Student: The target is a cysteine proteinase inhibitor from Cannabaceae: MEEVGILREVEGFENDPMIEELGRFAIDEHNKKENVNNGGSVLELVKIAYANQQEVVSGMMYYMQLHALDTDQGITFLYVSPVLVKSQDNSKEAQSLVLLRVLKDDD

The starting nanobody, numbered sequentially along its chain, is: QVQLVESGGGMVQPGGSLRLSCAASGFTIIDYYMSWVRRAPGKGPEWVSYILKGYNFAIYADSVKGRFTISRDNAKNTLYLQMNSLKPEDTALYYCARVDTTGGKLSYYWGQGTQVTVSS

Folding the sequences together gives this model.
Amino acid sequence: MEEVGILREVEGFENDPMIEELGRFAIDEHNKKENVNNGGSVLELVKIAYANQQEVVSGMMYYMQLHALDTDQGITFLYVSPVLVKSQDNSKEAQSLVLLRVLKDDD
Amino acid sequence: QVQLVESGGGMVQPGGSLRLSCAASGFTIIDYYMSWVRRAPGKGPEWVSYILKGYNFAIYADSVKGRFTISRDNAKNTLYLQMNSLKPEDTALYYCARVDTTGGKLSYYWGQGTQVTVSS
Repeated sequence: MEEVGILREVEGFENDPMIEELGRFAIDEHNKKENVNNGGSVLELVKIAYANQQEVVSGMMYYMQLHALDTDQGITFLYVSPVLVKSQDNSKEAQSLVLLRVLKDDD
Repeated sequence: QVQLVESGGGMVQPGGSLRLSCAASGFTIIDYYMSWVRRAPGKGPEWVSYILKGYNFAIYADSVKGRFTISRDNAKNTLYLQMNSLKPEDTALYYCARVDTTGGKLSYYWGQGTQVTVSS
């Protein structure tokens, strides 16, 4: 990814249907990959906690901070979800989710 | 052997600045997601910042956005946290962490921490 612009907050991300769609897409792509490779657990999107965007040579990169429930473990984790929306055709390419930490009431 | 050594902590007045360093050995920091975490007295760990692979990809806790900047010097294999406009609530033991994942399981390598104290 070659950066063109600066990293900026997506204004109004909490209520932005496009951000919700990108977050859902990223979770769905993760679930497809984990089922094929690992027999791994399905993640459920709990919340999009934050979103940034950055212009890159190939389009717009979105970095979403997702709360997602790992349904096998019963644990909600914080992930970063990079999704590229390509300027050429507006197609979406989800990068691997980056697992950052456990989200627990008392952890 | 993987080792992380934090330094640069100290006492500072509110509004002051400090720069924390984390010297890494046994691995190359550019190959990993790295983080700063802090523990205030009587509190659990609070994730302060993450640096993702690639240039200019950094994430901050809301409590430090606009005041703290995470960076790394790949030639020195060192992670930094520039802390500006420090507040008393920033008082904590600050740790550098390497974030490892395997099959959706998190693990971390931690340093021993460096103390930051913000008081009048």

Tutor: Every structure and outcome here is a computational prediction, not a measurement.

Student: The starting design is our reference. The first mutant changes glycine 104 to arginine in the binder's CDR3 loop, where the glycine only grazes the target's Gln73 and Leu99. What happens?

Tutor: It ranks about the same, so the reference stays. The mutant has no reliable pose, which leaves the arginine's contacts unknown.

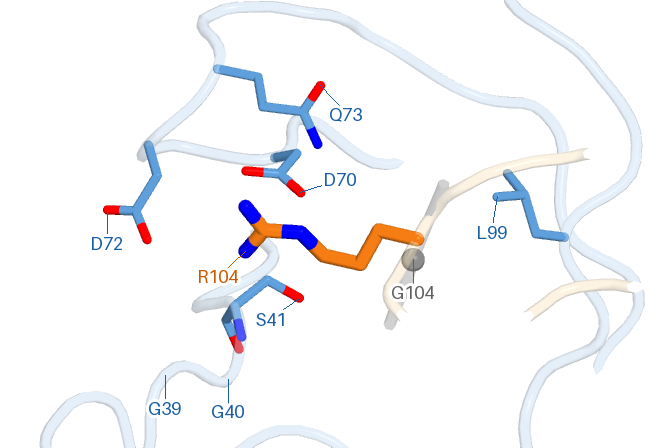
Glycine 104 to arginine near target Asp70, Gln73 and Leu99, with the old residue in gray, the new one in orange and the target's residues in blue. In every panel, a dashed line is a polar contact in that particular model; some don't hold up in repeat predictions, and the text doesn't count them.

Student: In CDR2, Phe57 rests against the target's Tyr63. What about phenylalanine 57 to glutamine?

Tutor: That is a predicted loss, and the binder's placement is uncertain. A flexible, polar amide is probably a poor substitute for a ring lying against another aromatic ring.

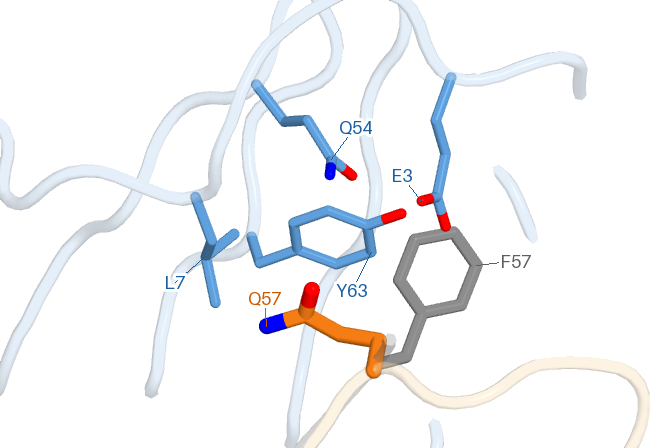
Phenylalanine 57 to glutamine, laid onto the reference pose, near target Leu7 and Tyr63.

Student: Tyr108 in CDR3 hydrogen-bonds to the backbone of the target's Leu100. How does tyrosine 108 to glutamate fare?

Tutor: It ranks worse, with no dependable pose. Glutamate is shorter and normally cannot donate a hydrogen bond, so it may fail to replace that link.

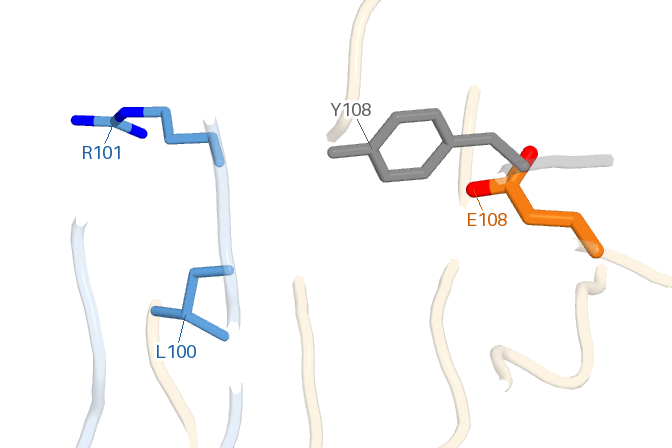
Tyrosine 108 to glutamate beside target Leu100 and Arg101.

Student: The binder's Tyr50, in CDR2, leans on that same Leu100. Suppose we change tyrosine 50 to leucine.

Tutor: The mutant ranks below the reference. Its contacts are unresolved, but hydrophobicity alone seems insufficient here, and the reach or flat face of the ring may matter.

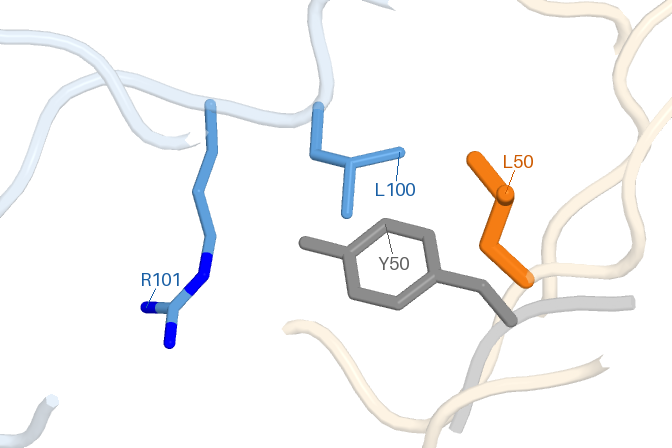
Binder tyrosine 50 to leucine beside target Leu100 and Arg101.

Student: Back at Tyr108 and its bond to the target's backbone, what does tyrosine 108 to leucine do?

Tutor: It gives a predicted loss and no trustworthy structure. A charged and a hydrophobic replacement both fall short, which suggests that this position favors a hydroxyl held out on a ring.

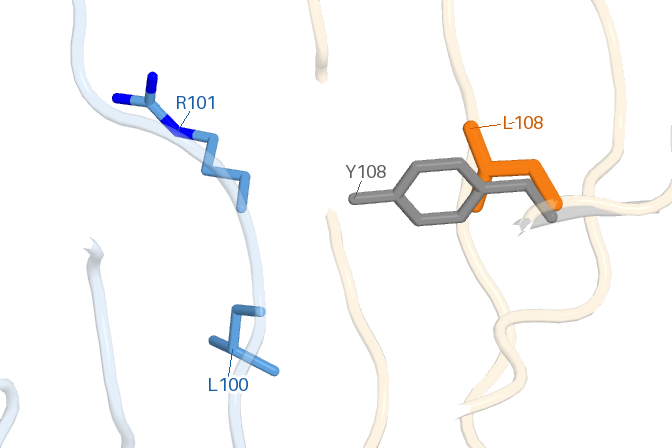
Tyrosine 108 to leucine beside target Leu100 and Arg101.

Student: And glycine 104 to leucine, where CDR3 brushes the target's Gln73 and Leu99?

Tutor: That ranks worse, and the pose is uncertain. Arginine is tolerated here, so neither added bulk nor the loss of glycine's flexibility is a full explanation. Perhaps a branched, nonpolar group sits poorly near the polar Gln73.

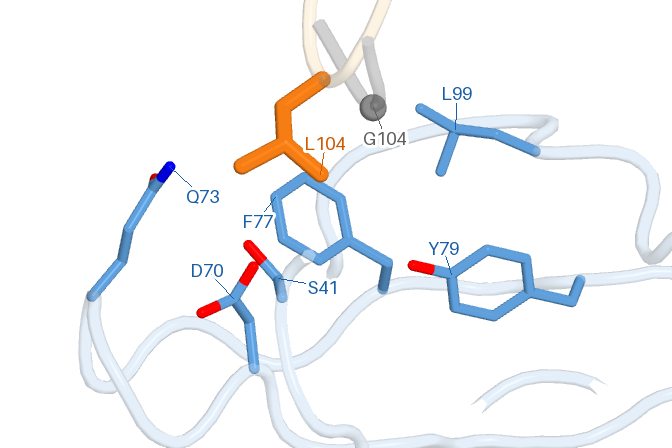
Glycine 104 to leucine near target Gln73, Phe77 and Leu99.

Student: Tyr55 in CDR2 has no consistent contact with the target. What comes of tyrosine 55 to histidine?

Tutor: The ranking is essentially unchanged, so the mutation is not kept. His55 hydrogen-bonds to the target's Tyr63 and lies against both that ring and Pro82. Those contacts don't explain the flat result, and they show that a new hydrogen bond need not bring a predicted gain.

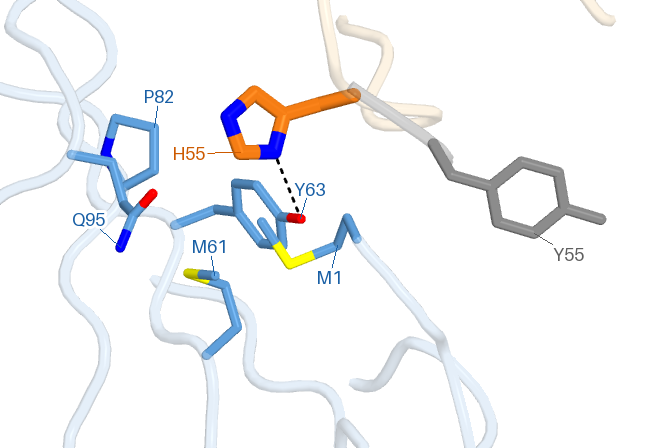
Tyrosine 55 to histidine, with the old binder laid onto the new pose, near target Tyr63 and Pro82.

Student: What if the ring against the target's Tyr63 becomes a different ring, with phenylalanine 57 to histidine?

Tutor: It ranks worse and cannot be placed with confidence. Histidine, like glutamine, is smaller and more polar than phenylalanine, so the site probably prefers a broader hydrophobic face.

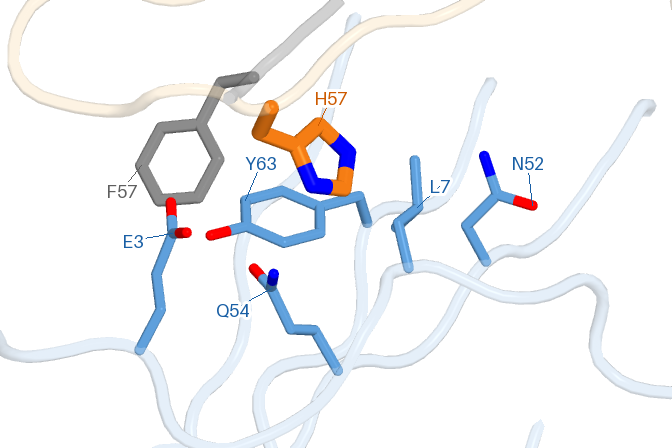
Phenylalanine 57 to histidine near target Leu7, Asn52 and Tyr63.

Student: Leu52 in CDR2 touches the target's Val80. How about leucine 52 to phenylalanine?

Tutor: The result is a predicted loss. Without a firm pose I can only infer that a larger, rigid ring fits less well than leucine against this target strand.

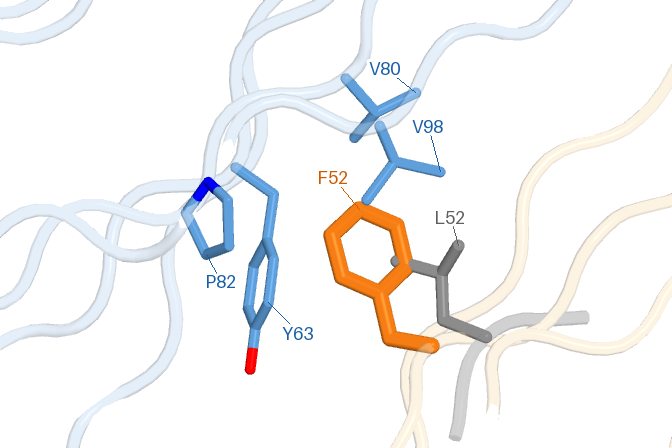
Binder leucine 52 to phenylalanine near target Tyr63, Val80 and Val98.

Student: Next, phenylalanine 57 to histidine is paired with valine 99 to leucine in CDR3. Phe57 meets the target's Tyr63, while the binder's Val99 hardly reaches the target's Leu99.

Tutor: The pair ranks worse, with no clear placement. His57 is already unfavorable alone and could account for this. The new leucine does not rescue it, but its own effect is unknown.

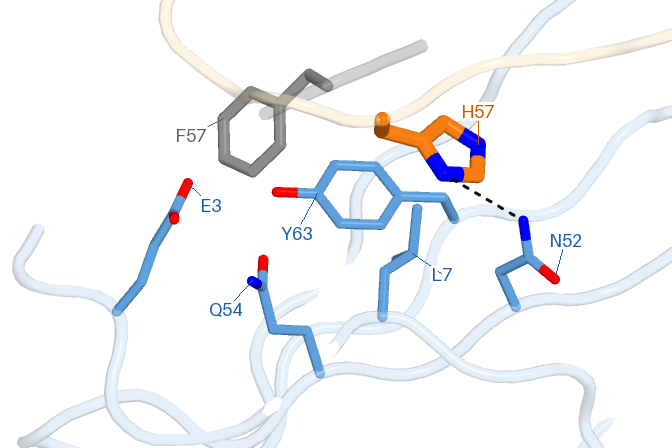
Phenylalanine 57 to histidine in the double mutant, near target Leu7, Asn52 and Tyr63.

Student: Leu106 in CDR3 nestles among the target's Phe77, Leu99, Leu100 and Arg101. What does leucine 106 to arginine do?

Tutor: It brings a predicted loss. The geometry is unresolved, but a positive charge would probably be unwelcome on a largely hydrophobic patch that already has an arginine beside it.

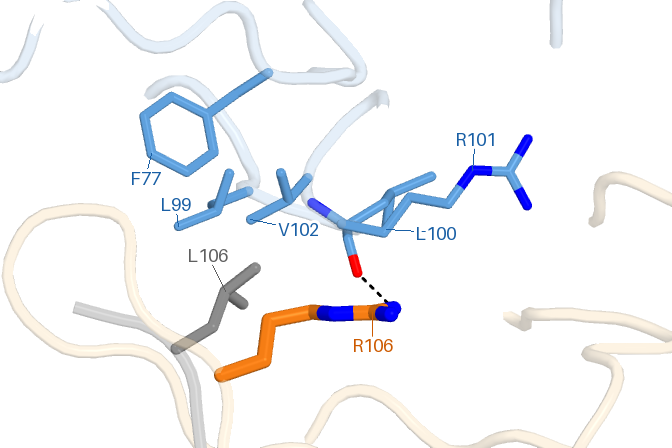
Leucine 106 to arginine among target Phe77, Leu99, Leu100 and Arg101.

Student: Now take tyrosine 55 to aspartate with threonine 101 to methionine. Tyr55 has no regular partner, and Thr101 in CDR3 touches the target's Leu99.

Tutor: This mutant ranks worse and gives no reliable contacts. Either the new charge or the longer side chain could be responsible, and the two cannot be separated.

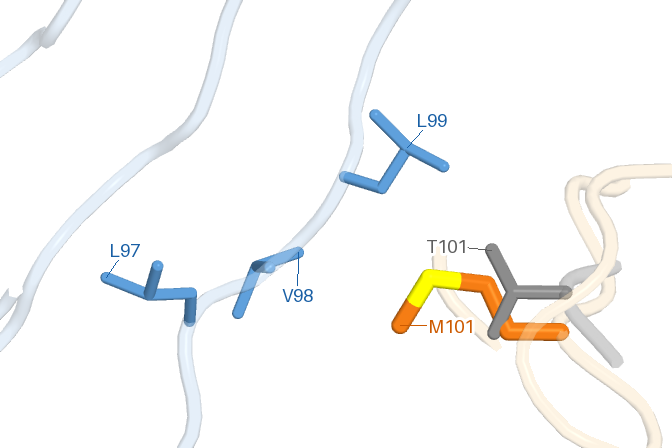
Threonine 101 to methionine, with the mutant laid onto the reference pose, near target Leu97, Val98 and Leu99.

Student: Lys105 in CDR3 only skims the target's Gln73 and Leu99. What about lysine 105 to arginine?

Tutor: It ranks better and becomes the reference. Arg105 keeps the positive charge and makes just a glancing contact with the target's Leu99, so the contacts don't explain the gain.

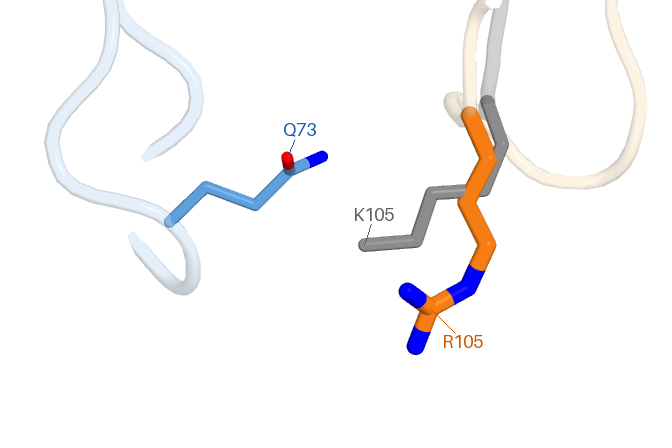
Binder lysine 105 to arginine near target Gln73.

Student: In this reference, Asn56 in CDR2 lies against Glu3, in a target loop. How does asparagine 56 to tyrosine compare?

Tutor: It is a predicted loss, with an uncertain pose. A small polar amide may suit the space beside that glutamate better than a bulky ring.

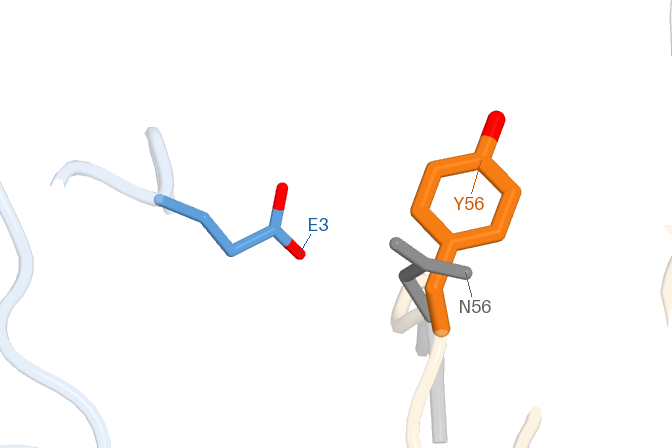
Asparagine 56 to tyrosine beside target Glu3.

Student: The next mutant combines tyrosine 50 to histidine with glycine 104 to methionine. The binder's Tyr50 now contacts the target's Leu100 and Arg101 and hydrogen-bonds to the latter, while the Gly104 backbone bonds to the target's Gln73.

Tutor: It ranks far worse, and no convincing pose emerges. Histidine may lack tyrosine's reach, and a nonpolar methionine may disturb the loop near Gln73. Both ideas fit the losses with leucine at these positions, but neither mutation can be singled out.

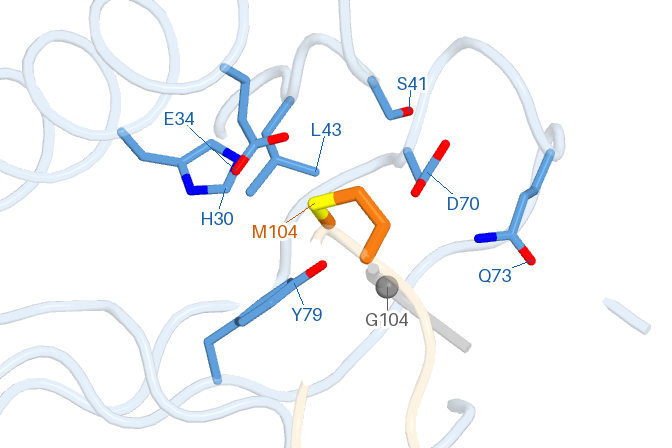
Glycine 104 to methionine near target Asp70, Gln73 and Tyr79.

Student: Over in CDR1, Tyr33 sits against the target's Val98. What happens with tyrosine 33 to histidine?

Tutor: That gives a large predicted gain, and His33 joins Arg105 in the reference. The histidine still touches Val98, while the bond from the binder's Gly104 backbone to the target's Gln73 disappears. A smaller ring may settle more easily against the strand, though the contacts alone don't account for so large a change.

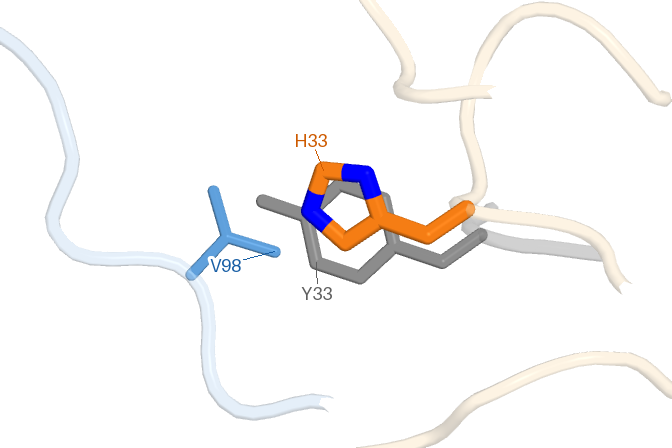
Tyrosine 33 to histidine beside target Val98.

Student: Consider leucine 52 to tyrosine together with phenylalanine 57 to tyrosine. In the reference, Leu52 touches the target's Val80 and Val98, and Phe57 touches the target's Leu7, Asn52, Tyr63 and Val80.

Tutor: The predicted loss is large, and the new contacts cannot be read reliably. Since phenylalanine at binder position 52 also ranks worse, I suspect that a ring crowds the target's valines, but this pair does not isolate the cause.

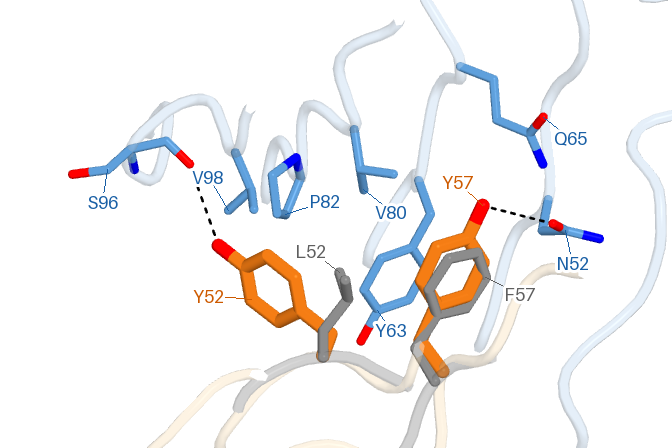
Leucine 52 to tyrosine and phenylalanine 57 to tyrosine near target Asn52, Tyr63, Val80 and Val98.

Student: What about phenylalanine 57 to tyrosine with leucine 106 to proline? Phe57 has those same neighbors, and Leu106 lies on the target's Phe77, Leu99, Leu100 and Arg101.

Tutor: This pair ranks better, and both mutations enter the reference. Tyr57 keeps the ring's contacts and adds hydrogen bonds to the target's Asn52 and Gln65. Pro106 covers the same patch as the leucine. Elsewhere, the binder's Tyr50 reaches the target's Leu78, and both Arg105 and the Gly104 backbone hydrogen-bond to the target's Gln73.

The new hydroxyl plausibly satisfies nearby amides without sacrificing the aromatic face, while proline may stiffen CDR3 and keep the contact nonpolar. Neither mutation can take the credit alone. The result does add to the suspicion that Tyr52 is the trouble in the previous mutant.

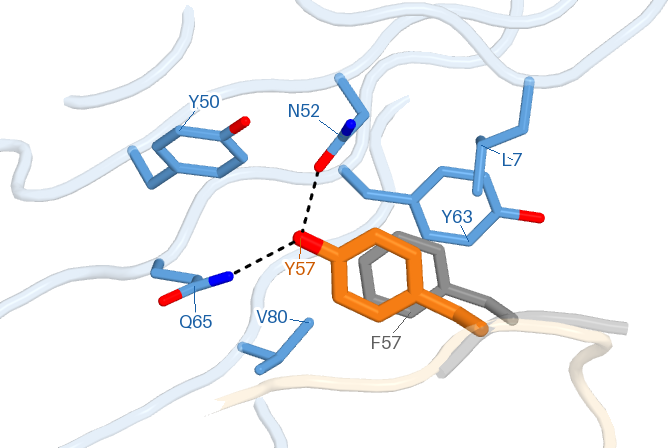
Phenylalanine 57 to tyrosine among target Leu7, Asn52, Tyr63, Gln65 and Val80.

Student: Arg105 now lies against the target's Gln73 and hydrogen-bonds to it. What if we change arginine 105 to lysine?

Tutor: The ranking holds about level, so the reference keeps arginine. Lys105 touches Gln73 without the hydrogen bond, and the binder's Leu52 regains contact with the target's Val98. That bond seems dispensable, and arginine's earlier advantage may depend on the surrounding sequence.

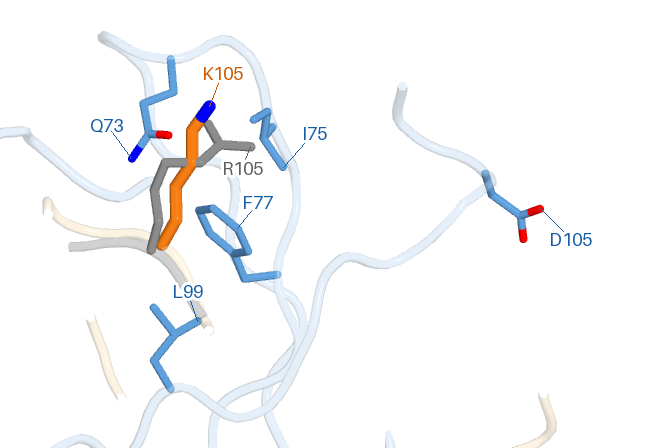
Binder arginine 105 to lysine near target Gln73, Ile75 and Phe77.

Student: Which design ranks best overall?

Tutor: The one carrying tyrosine 33 to histidine, phenylalanine 57 to tyrosine, lysine 105 to arginine and leucine 106 to proline. It ranks far better than the start, and its interface is predicted with confidence.

Its sequence is: QVQLVESGGGMVQPGGSLRLSCAASGFTIIDYHMSWVRRAPGKGPEWVSYILKGYNYAIYADSVKGRFTISRDNAKNTLYLQMNSLKPEDTALYYCARVDTTGGRPSYYWGQGTQVTVSS

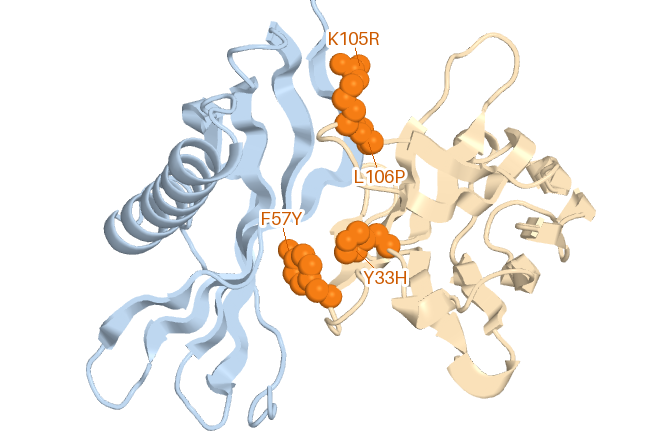
The whole final complex, with the target in pale blue, the binder in pale orange and the side chains that differ from the start as orange spheres.

Student: So what does this target want from a binder?

Tutor: The predictions favor covering the hydrophobic face of its strands with closely fitting side chains, and hydrogen-bonding to the polar groups around it. Near the target's Leu100 and Arg101, that means tyrosines at binder positions 50 and 108, with framework Trp47 also resting on Arg101. Binder position 106 suits a nonpolar residue, proline or leucine, against the target's Phe77 and Leu99.

By the target's Tyr63 and Val80, they favor a six-membered aromatic ring at binder position 57, where tyrosine can also reach the target's Asn52 and Gln65, and leucine at binder position 52. Histidine at 33, against the target's Val98, gives the largest predicted gain from a single mutation. Near the target's Gln73, glycine works at binder position 104, and either arginine or lysine serves at 105 in the final setting.

On the binder, the predictions argue against bulky rings at 52 or 56, smaller polar residues at 57, a positive charge at 106, nonpolar bulk at 104, and giving up the tyrosine at either 50 or 108.